# Tuning a nanobody against a Vulcanisaeta chaperone

A methionine sits amid the helices and loops that form this site on the nitrate reductase molybdenum cofactor assembly chaperone from Vulcanisaeta. All structures and all shifts in binding described here are computed, with no measurement to confirm them.

Target: MNRQSILELIADLLEYPTAKLISDLKLMSVNDGYGIGEIEIFIREVLSRDLYYLQEIYVETFDMSSKTNLYLSYHVYGDRSKRGLFLASLMELYNKYGFNYNRNELPDYIPTILRFIAKCNNKCIKDTQFKHLISVLSDAIDKIRKNMPQENPYIHLLNAVKIMLSEIER

Starting nanobody: QVQLQESGGGLVQPGGSLRLSCAASGSIGSYYFLGWYRQPPGKQREWVATISIFDRTKYADSVKGRFAISRDNAKNTVYLQMNDLKPEDTAVYYCNAYRLDRESWGQGTQVTVSS

Predicted complex (target, then binder):
Amino acid sequence: MNRQSILELIADLLEYPTAKLISDLKLMSVNDGYGIGEIEIFIREVLSRDLYYLQEIYVETFDMSSKTNLYLSYHVYGDRSKRGLFLASLMELYNKYGFNYNRNELPDYIPTILRFIAKCNNKCIKDTQFKHLISVLSDAIDKIRKNMPQENPYIHLLNAVKIMLSEIER
Amino acid sequence: QVQLQESGGGLVQPGGSLRLSCAASGSIGSYYFLGWYRQPPGKQREWVATISIFDRTKYADSVKGRFAISRDNAKNTVYLQMNDLKPEDTAVYYCNAYRLDRESWGQGTQVTVSS
Repeated sequence: MNRQSILELIADLLEYPTAKLISDLKLMSVNDGYGIGEIEIFIREVLSRDLYYLQEIYVETFDMSSKTNLYLSYHVYGDRSKRGLFLASLMELYNKYGFNYNRNELPDYIPTILRFIAKCNNKCIKDTQFKHLISVLSDAIDKIRKNMPQENPYIHLLNAVKIMLSEIER
Repeated sequence: QVQLQESGGGLVQPGGSLRLSCAASGSIGSYYFLGWYRQPPGKQREWVATISIFDRTKYADSVKGRFAISRDNAKNTVYLQMNDLKPEDTAVYYCNAYRLDRESWGQGTQVTVSS
């Protein structure tokens, strides 16, 4: 599985879980041979539990906690004006590379960012704005993981993001 | 939504082989399932083969051991290798791509197995 496919799958898994997603995960027959060990651990844990349990954990982790929410700028910028400037620059970066995203979400929603990174070509990867985004995302993921219990299954998706970001930075 | 275009169909004698290709307009690596379906003359469309995002393959009983589905993510292409073809394999063959609630179908390619 290539980088684009891995990042897009992580982005799907970091969204609110649905019965349709769980059914699809079961039919995929996840395999440890693809070098995505953290994602495999997540899927196996999710499939060992009912959907209600996973939805409750998701809401508690990402919707009800300011320390672990999935909005990048919240974790990195304390100043409201600096957050606004970052969001504007991120929208400019998306537009520069023709990236279309769900405009009902703020542009710094981490699943959206992961989908942008997944579609980034060789020109985009060398862009200094892109390199800055990777650095800011890496810092945000570290802060989110710091505030997340190790038994929370979503820690494995955040670990997978860090692995993918380190590969991109090389 | 990816757009899909099948090719490689044609007329073949019983016992022969064909390889169908399905070219995608974009990346196929992120799709949870890629598959082949067929519609025999006067019959409903039926499932033939599926390959998952983790490269797990499944086949209809009627084609097991004769057909092989594969994909090449670098070329954005799905393949169906069809061996030991029989008259009952005559159909329009459709490529399919599925991710969550999004599904794309090709326009189909005709396969005719006849003496």

That methionine is the target's Met28, initially touched by the binder's CDR1 and CDR2 loops, while CDR3 faces the target's Glu8, Asp12, Lys20 and Asp24. Substitutions are always in the binder, and numbering is sequential along each chain rather than following an antibody scheme.

## Trial 1

What happens with p.Ser30Gln and p.Tyr32Lys in CDR1?

Prediction: A large loss. Ser30 originally hydrogen-bonds to the target's Glu8, while Tyr32 bonds to Asp12 and lies against Asp24 and Met28. The variant has no reliable pose. Lysine could complement the acids, but may miss the ring's broad packing surface.

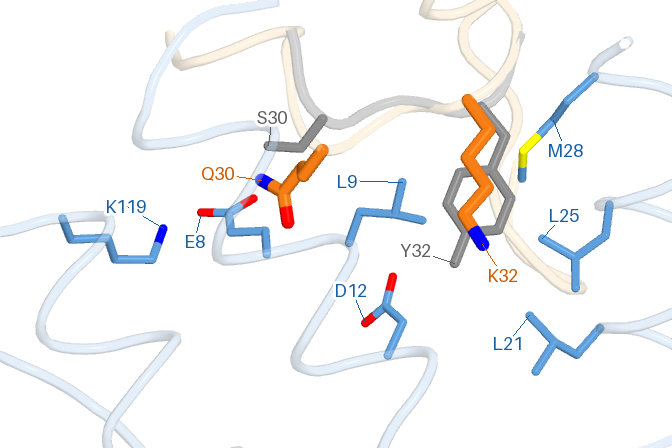
p.Ser30Gln and p.Tyr32Lys overlaid on the earlier pose near Glu8, Asp12 and Met28, with old side chains gray, new ones orange and target residues blue. Here and below, any dashes link polar atoms that lie close in one sampled model; some don't hold up in repeat predictions, and the text doesn't count them.

## Trial 2

How does CDR2 respond to p.Ser52Gly and p.Asp55Gly?

Prediction: The modelled interaction gets weaker. Ser52's hydrogen bond to the target's Met28 backbone disappears, as does Asp55's to Tyr34. Neither glycine keeps a steady contact, and the binder's Arg56 lets go of Ser29 and Asn31. Added flexibility may loosen the loop.

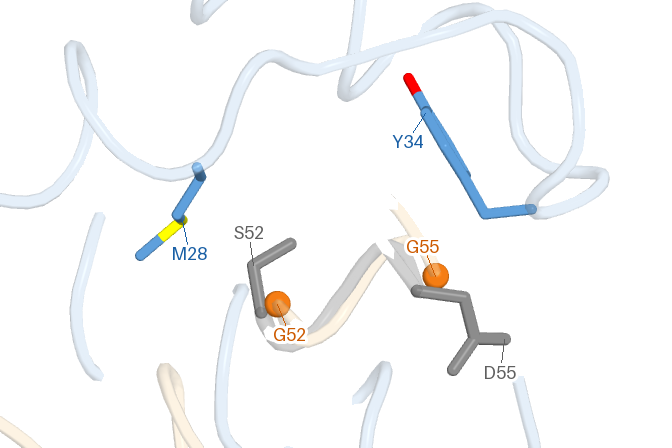
p.Ser52Gly and p.Asp55Gly with target Met28 and Tyr34.

## Trial 3

What does p.Ser52Val do alone?

Prediction: It is expected to hurt greatly, leaving no dependable pose. Valine lacks the hydroxyl that lets serine bond to the target's Met28 backbone, which may matter in this arrangement of CDR2.

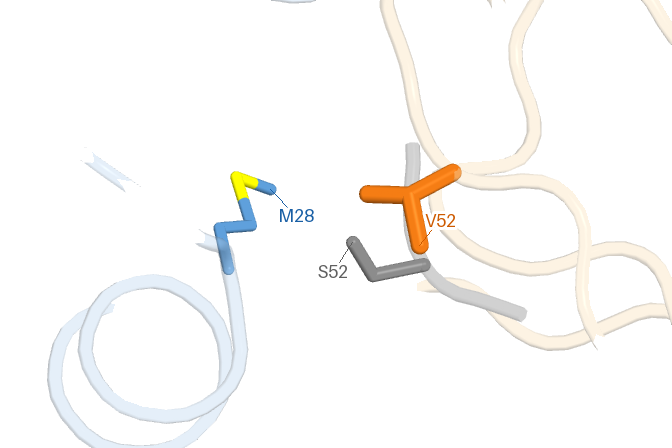
p.Ser52Val beside target Met28.

## Trial 4

What follows from p.Tyr98Gln and p.Leu100Tyr in CDR3?

Prediction: The pair is predicted to diminish binding sharply. Tyr98 lay against the target's Lys20 and hydrogen-bonded to Asp24, and Leu100 touched Asp12. The new pose is uncertain, so either the ring removed or the ring added could be responsible.

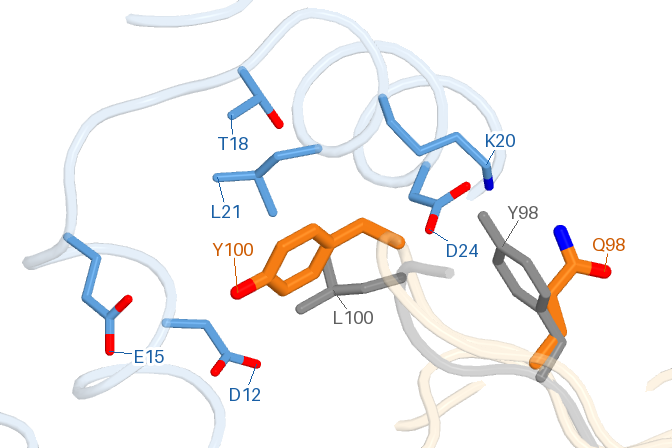
p.Tyr98Gln and p.Leu100Tyr near target Asp12, Lys20, Leu21 and Asp24.

## Trial 5

How do p.Tyr32Ser in CDR1 and p.Asp55Tyr in CDR2 fare?

Prediction: The variant is far inferior by the score and cannot be placed reliably. Serine is probably too short to span the target's Asp12 and Met28 as Tyr32 does. Meanwhile, a bulky ring replaces the aspartate that bonded to the target's Tyr34.

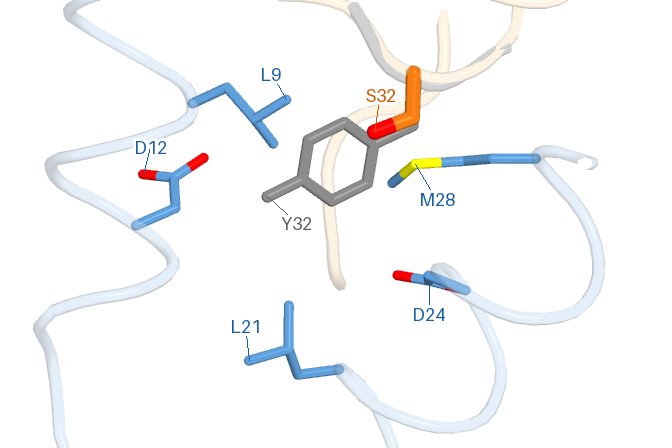
p.Tyr32Ser overlaid on the earlier pose near target Asp12, Asp24 and Met28.

## Trial 6

What comes of adding a methyl group to CDR1 through p.Gly29Ala?

Prediction: A gain, making this the best design so far. Ala29 keeps the backbone hydrogen bond to the target's Ser5 and adds packing against Gln4. Alanine may also steady the loop.

The wider interface shifts too. The binder's Tyr32 reaches Leu21, Ile53 meets Ser5, and framework Asn73 bonds to Asn2. Ser30 loses its bond to Glu8, and Ser52 leaves Met28.

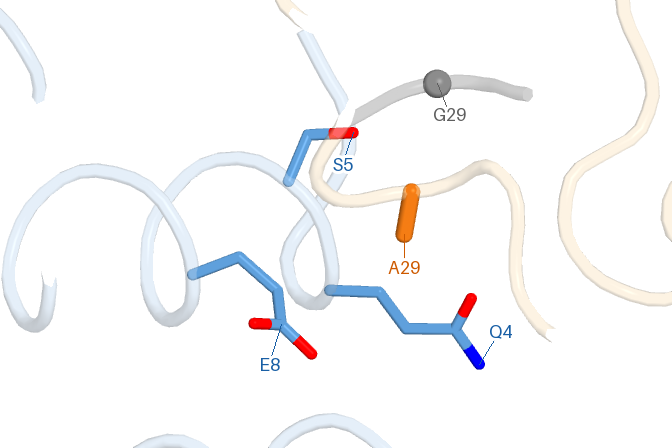
p.Gly29Ala with target Gln4, Ser5 and Glu8.

## Trial 7

With Ala29 in place, what is the effect of p.Tyr98Val and p.Leu100Val?

Prediction: The modelled interaction gets much weaker, with no trustworthy pose. In the best design so far, Tyr98 hydrogen-bonds to the target's Lys20 and Asp24. Leu100 rests against Lys20 and Leu21, its backbone bonding to Asp24. Valine offers neither tyrosine's hydroxyl nor leucine's reach, and either could matter.

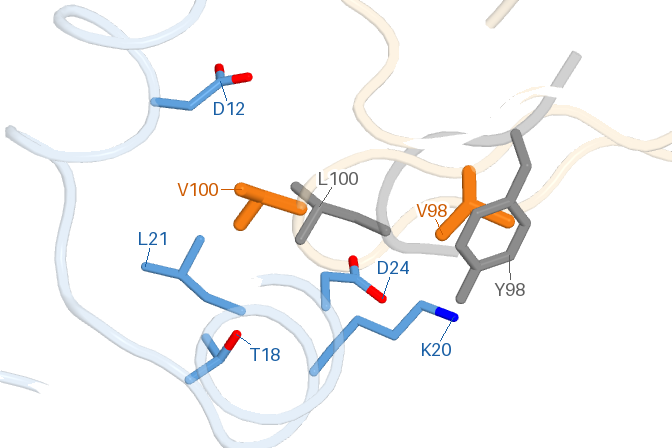
p.Tyr98Val and p.Leu100Val near target Lys20, Leu21 and Asp24.

## Trial 8

Where do p.Ala29Tyr in CDR1 and p.Tyr98Glu in CDR3 lead?

Prediction: To a large loss. Tyr29 retains the backbone bond to the target's Ser5 but touches Asn2 instead of Gln4. Glu98 forms a salt bridge with Lys20, yet sits near the negative Asp24, where repulsion may outweigh that attraction. The binder's Tyr32 also loses Leu21.

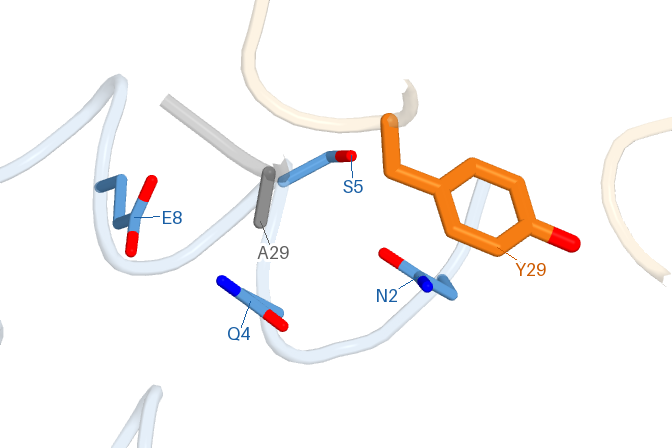
p.Ala29Tyr with target Asn2, Gln4, Ser5 and Glu8.

## Trial 9

What about p.Tyr32His in CDR1 with p.Ile53Arg in CDR2?

Prediction: These are expected to hurt badly, and the pose becomes uncertain. Tyr32 covered the target's Leu9, Leu21 and Met28 while bonding to Asp12, and Ile53 touched Ser5 and Met28. A smaller polar ring and a charged chain probably suit this largely hydrophobic patch poorly.

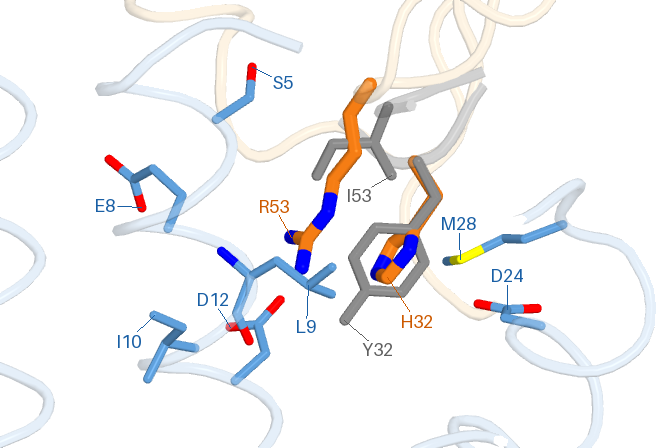
p.Tyr32His and p.Ile53Arg overlaid on the earlier pose near target Ser5, Leu9, Asp12 and Met28.

## Trial 10

How does the design take p.Phe54Arg in CDR2 and p.Leu100Ile in CDR3?

Prediction: It is far inferior by the score, with no settled pose. Phe54 lay among the target's Met1, Leu9, Met28, Val30 and Ile43, an oily setting where a charge is likely costly. Isoleucine also reshapes the side chain that met Lys20 and Leu21.

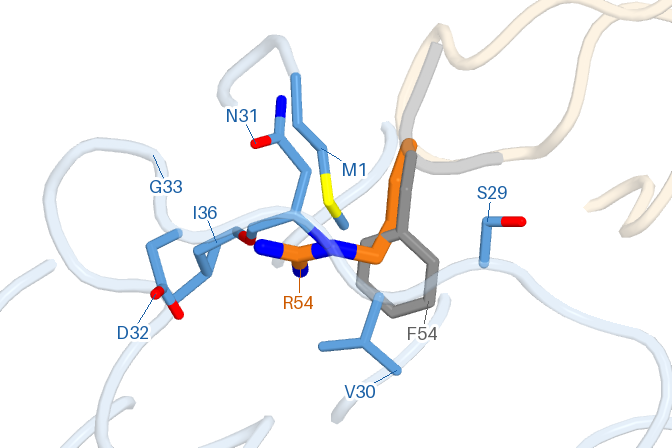
p.Phe54Arg overlaid on the earlier pose near target Met1, Val30 and Ile36.

## Trial 11

What results from p.Ser30His in CDR1 and p.Leu100Tyr in CDR3?

Prediction: A steep loss, without a reliable pose. Rings replace both the small serine against the target's Glu8 and the leucine against Lys20 and Leu21. Crowding at either site is plausible.

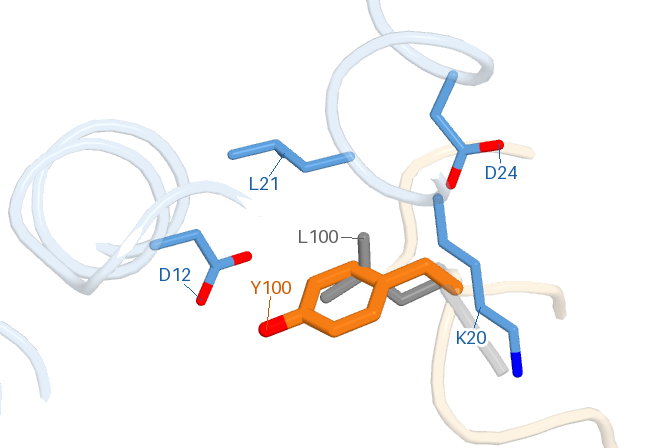
p.Leu100Tyr near target Asp12, Lys20, Leu21 and Asp24.

## Trial 12

How do p.Phe33Ile in CDR1 and p.Tyr98Asp in CDR3 compare?

Prediction: They are predicted to diminish binding greatly. Ile33 keeps phenylalanine's contacts with the target's Leu27 and Met28. Asp98, like glutamate earlier, pairs with Lys20 but lies close to Asp24, again suggesting repulsion. The binder's Ser52 regains Met28, but Ala29, Ser30 and Tyr32 lose packing against Gln4, Glu8 and Leu21, respectively.

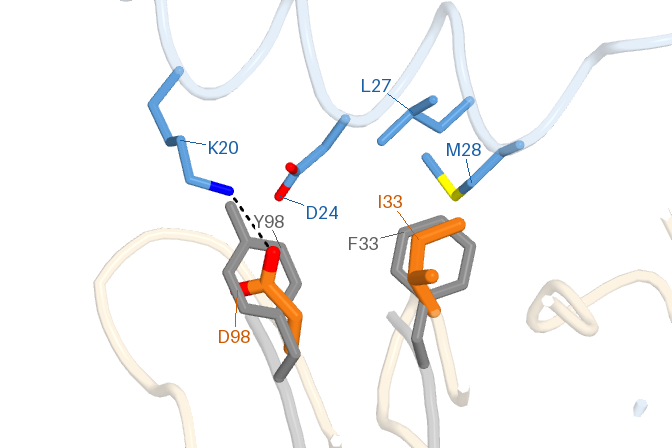
p.Phe33Ile and p.Tyr98Asp with target Lys20, Asp24, Leu27 and Met28.

## Trial 13

What happens with p.Phe54Ile in CDR2 and p.Tyr98Arg in CDR3?

Prediction: The modelled interaction gets stronger, and both join the best design so far. Arg98 replaces tyrosine's hydrogen bonds with a salt bridge to the target's Asp24, despite the positive Lys20 nearby. Ile54 stays hydrophobic but trades phenylalanine's broad contacts for Ile36. The binder's Phe33 gains Asp24, and Arg56 meets Tyr34. Pairing with Asp24 may explain the gain, though neither substitution is tested alone.

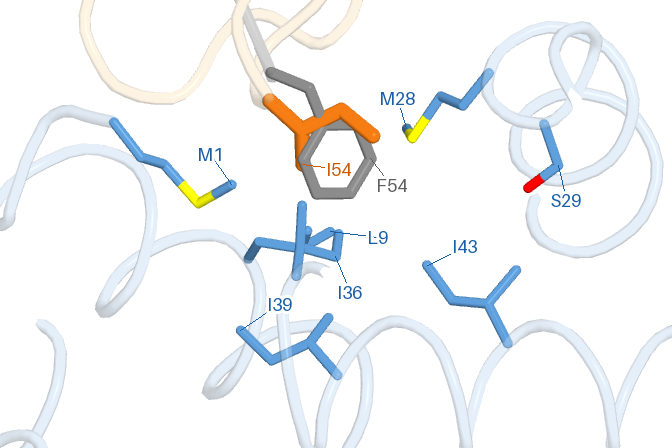
p.Phe54Ile near target Met1, Leu9, Met28, Ile36 and Ile43.

## Trial 14

What do p.Ser52Val and p.Arg56Leu do to CDR2 at this point?

Prediction: They are expected to help, and both carry forward. Ser52 had no lasting contact, whereas Val52 nestles against the target's Met28. Leu56 keeps arginine's contact with Tyr34, without the charge. Unlike in trial 3, valine replaces a serine that has already lost its hydrogen bond, so it may cost less. Leu56 could also account for the gain.

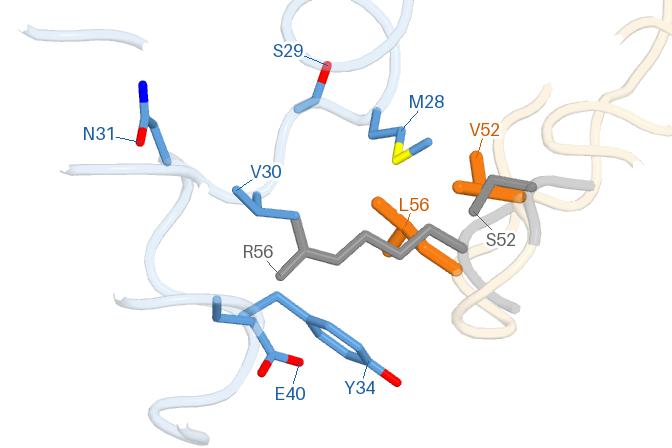
p.Ser52Val and p.Arg56Leu near target Met28, Val30 and Tyr34.

## Trial 15

What is the effect of p.Ala29Leu in CDR1 with p.Leu100Ile in CDR3?

Prediction: The variant is far inferior by the score and lacks a dependable pose. Leucine may be too bulky where Ala29 meets the target's Gln4 and Ser5. Isoleucine branches nearer the backbone than Leu100, possibly disturbing its fit against Lys20 and Leu21 or its backbone bond to Asp24.

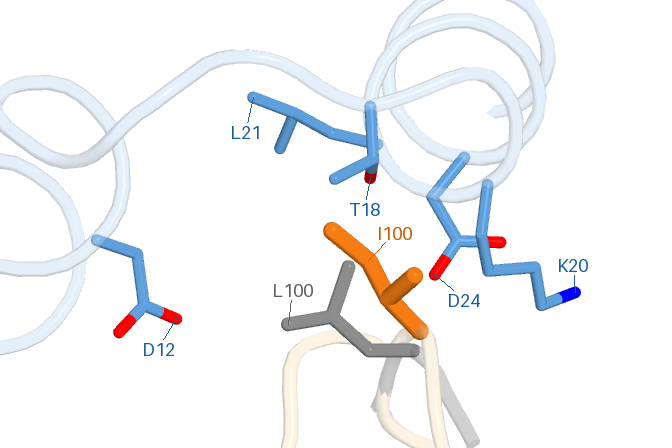
p.Leu100Ile overlaid on the earlier pose near target Lys20, Leu21 and Asp24.

## What this target wants

The best design overall comes from trial 14 and carries p.Gly29Ala, p.Ser52Val, p.Phe54Ile, p.Arg56Leu and p.Tyr98Arg. It is predicted to bind far better than the start, with a confidently modelled interface.

Final nanobody: QVQLQESGGGLVQPGGSLRLSCAASGSIASYYFLGWYRQPPGKQREWVATIVIIDLTKYADSVKGRFAISRDNAKNTVYLQMNDLKPEDTAVYYCNARRLDRESWGQGTQVTVSS

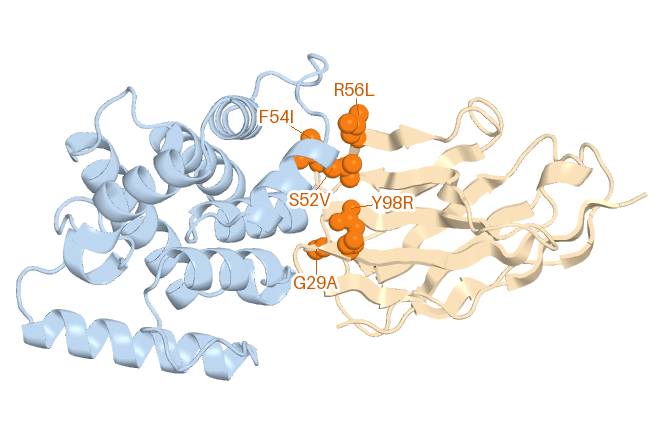
The final complex, with the target pale blue, the binder pale orange and side chains that differ from the start as orange spheres.

The predictions favor hydrophobic cover for the target's Met28, supplied by the binder's Tyr32, Phe33, Val52 and Ile53, with Tyr32 also hydrogen-bonding to Asp12. Alongside, nonpolar Ile54 and Leu56 meet the target's Val30 and Tyr34. Small Ala29 fits against Gln4, and framework Arg71 and Asn73 bond to Ser5. In CDR3, the predictions favor positive Arg98 and Arg99 opposite the target's Asp24 and Asp12, and Leu100 against Lys20 and Leu21.

They disfavor acids at binder position 98, bulk at 29, arginine at 53 or 54, and replacing Tyr32 or Leu100, although all these warnings come from paired substitutions. Valine at 52 is favored only in the later setting, alongside Ala29, Ile54, Leu56 and Arg98.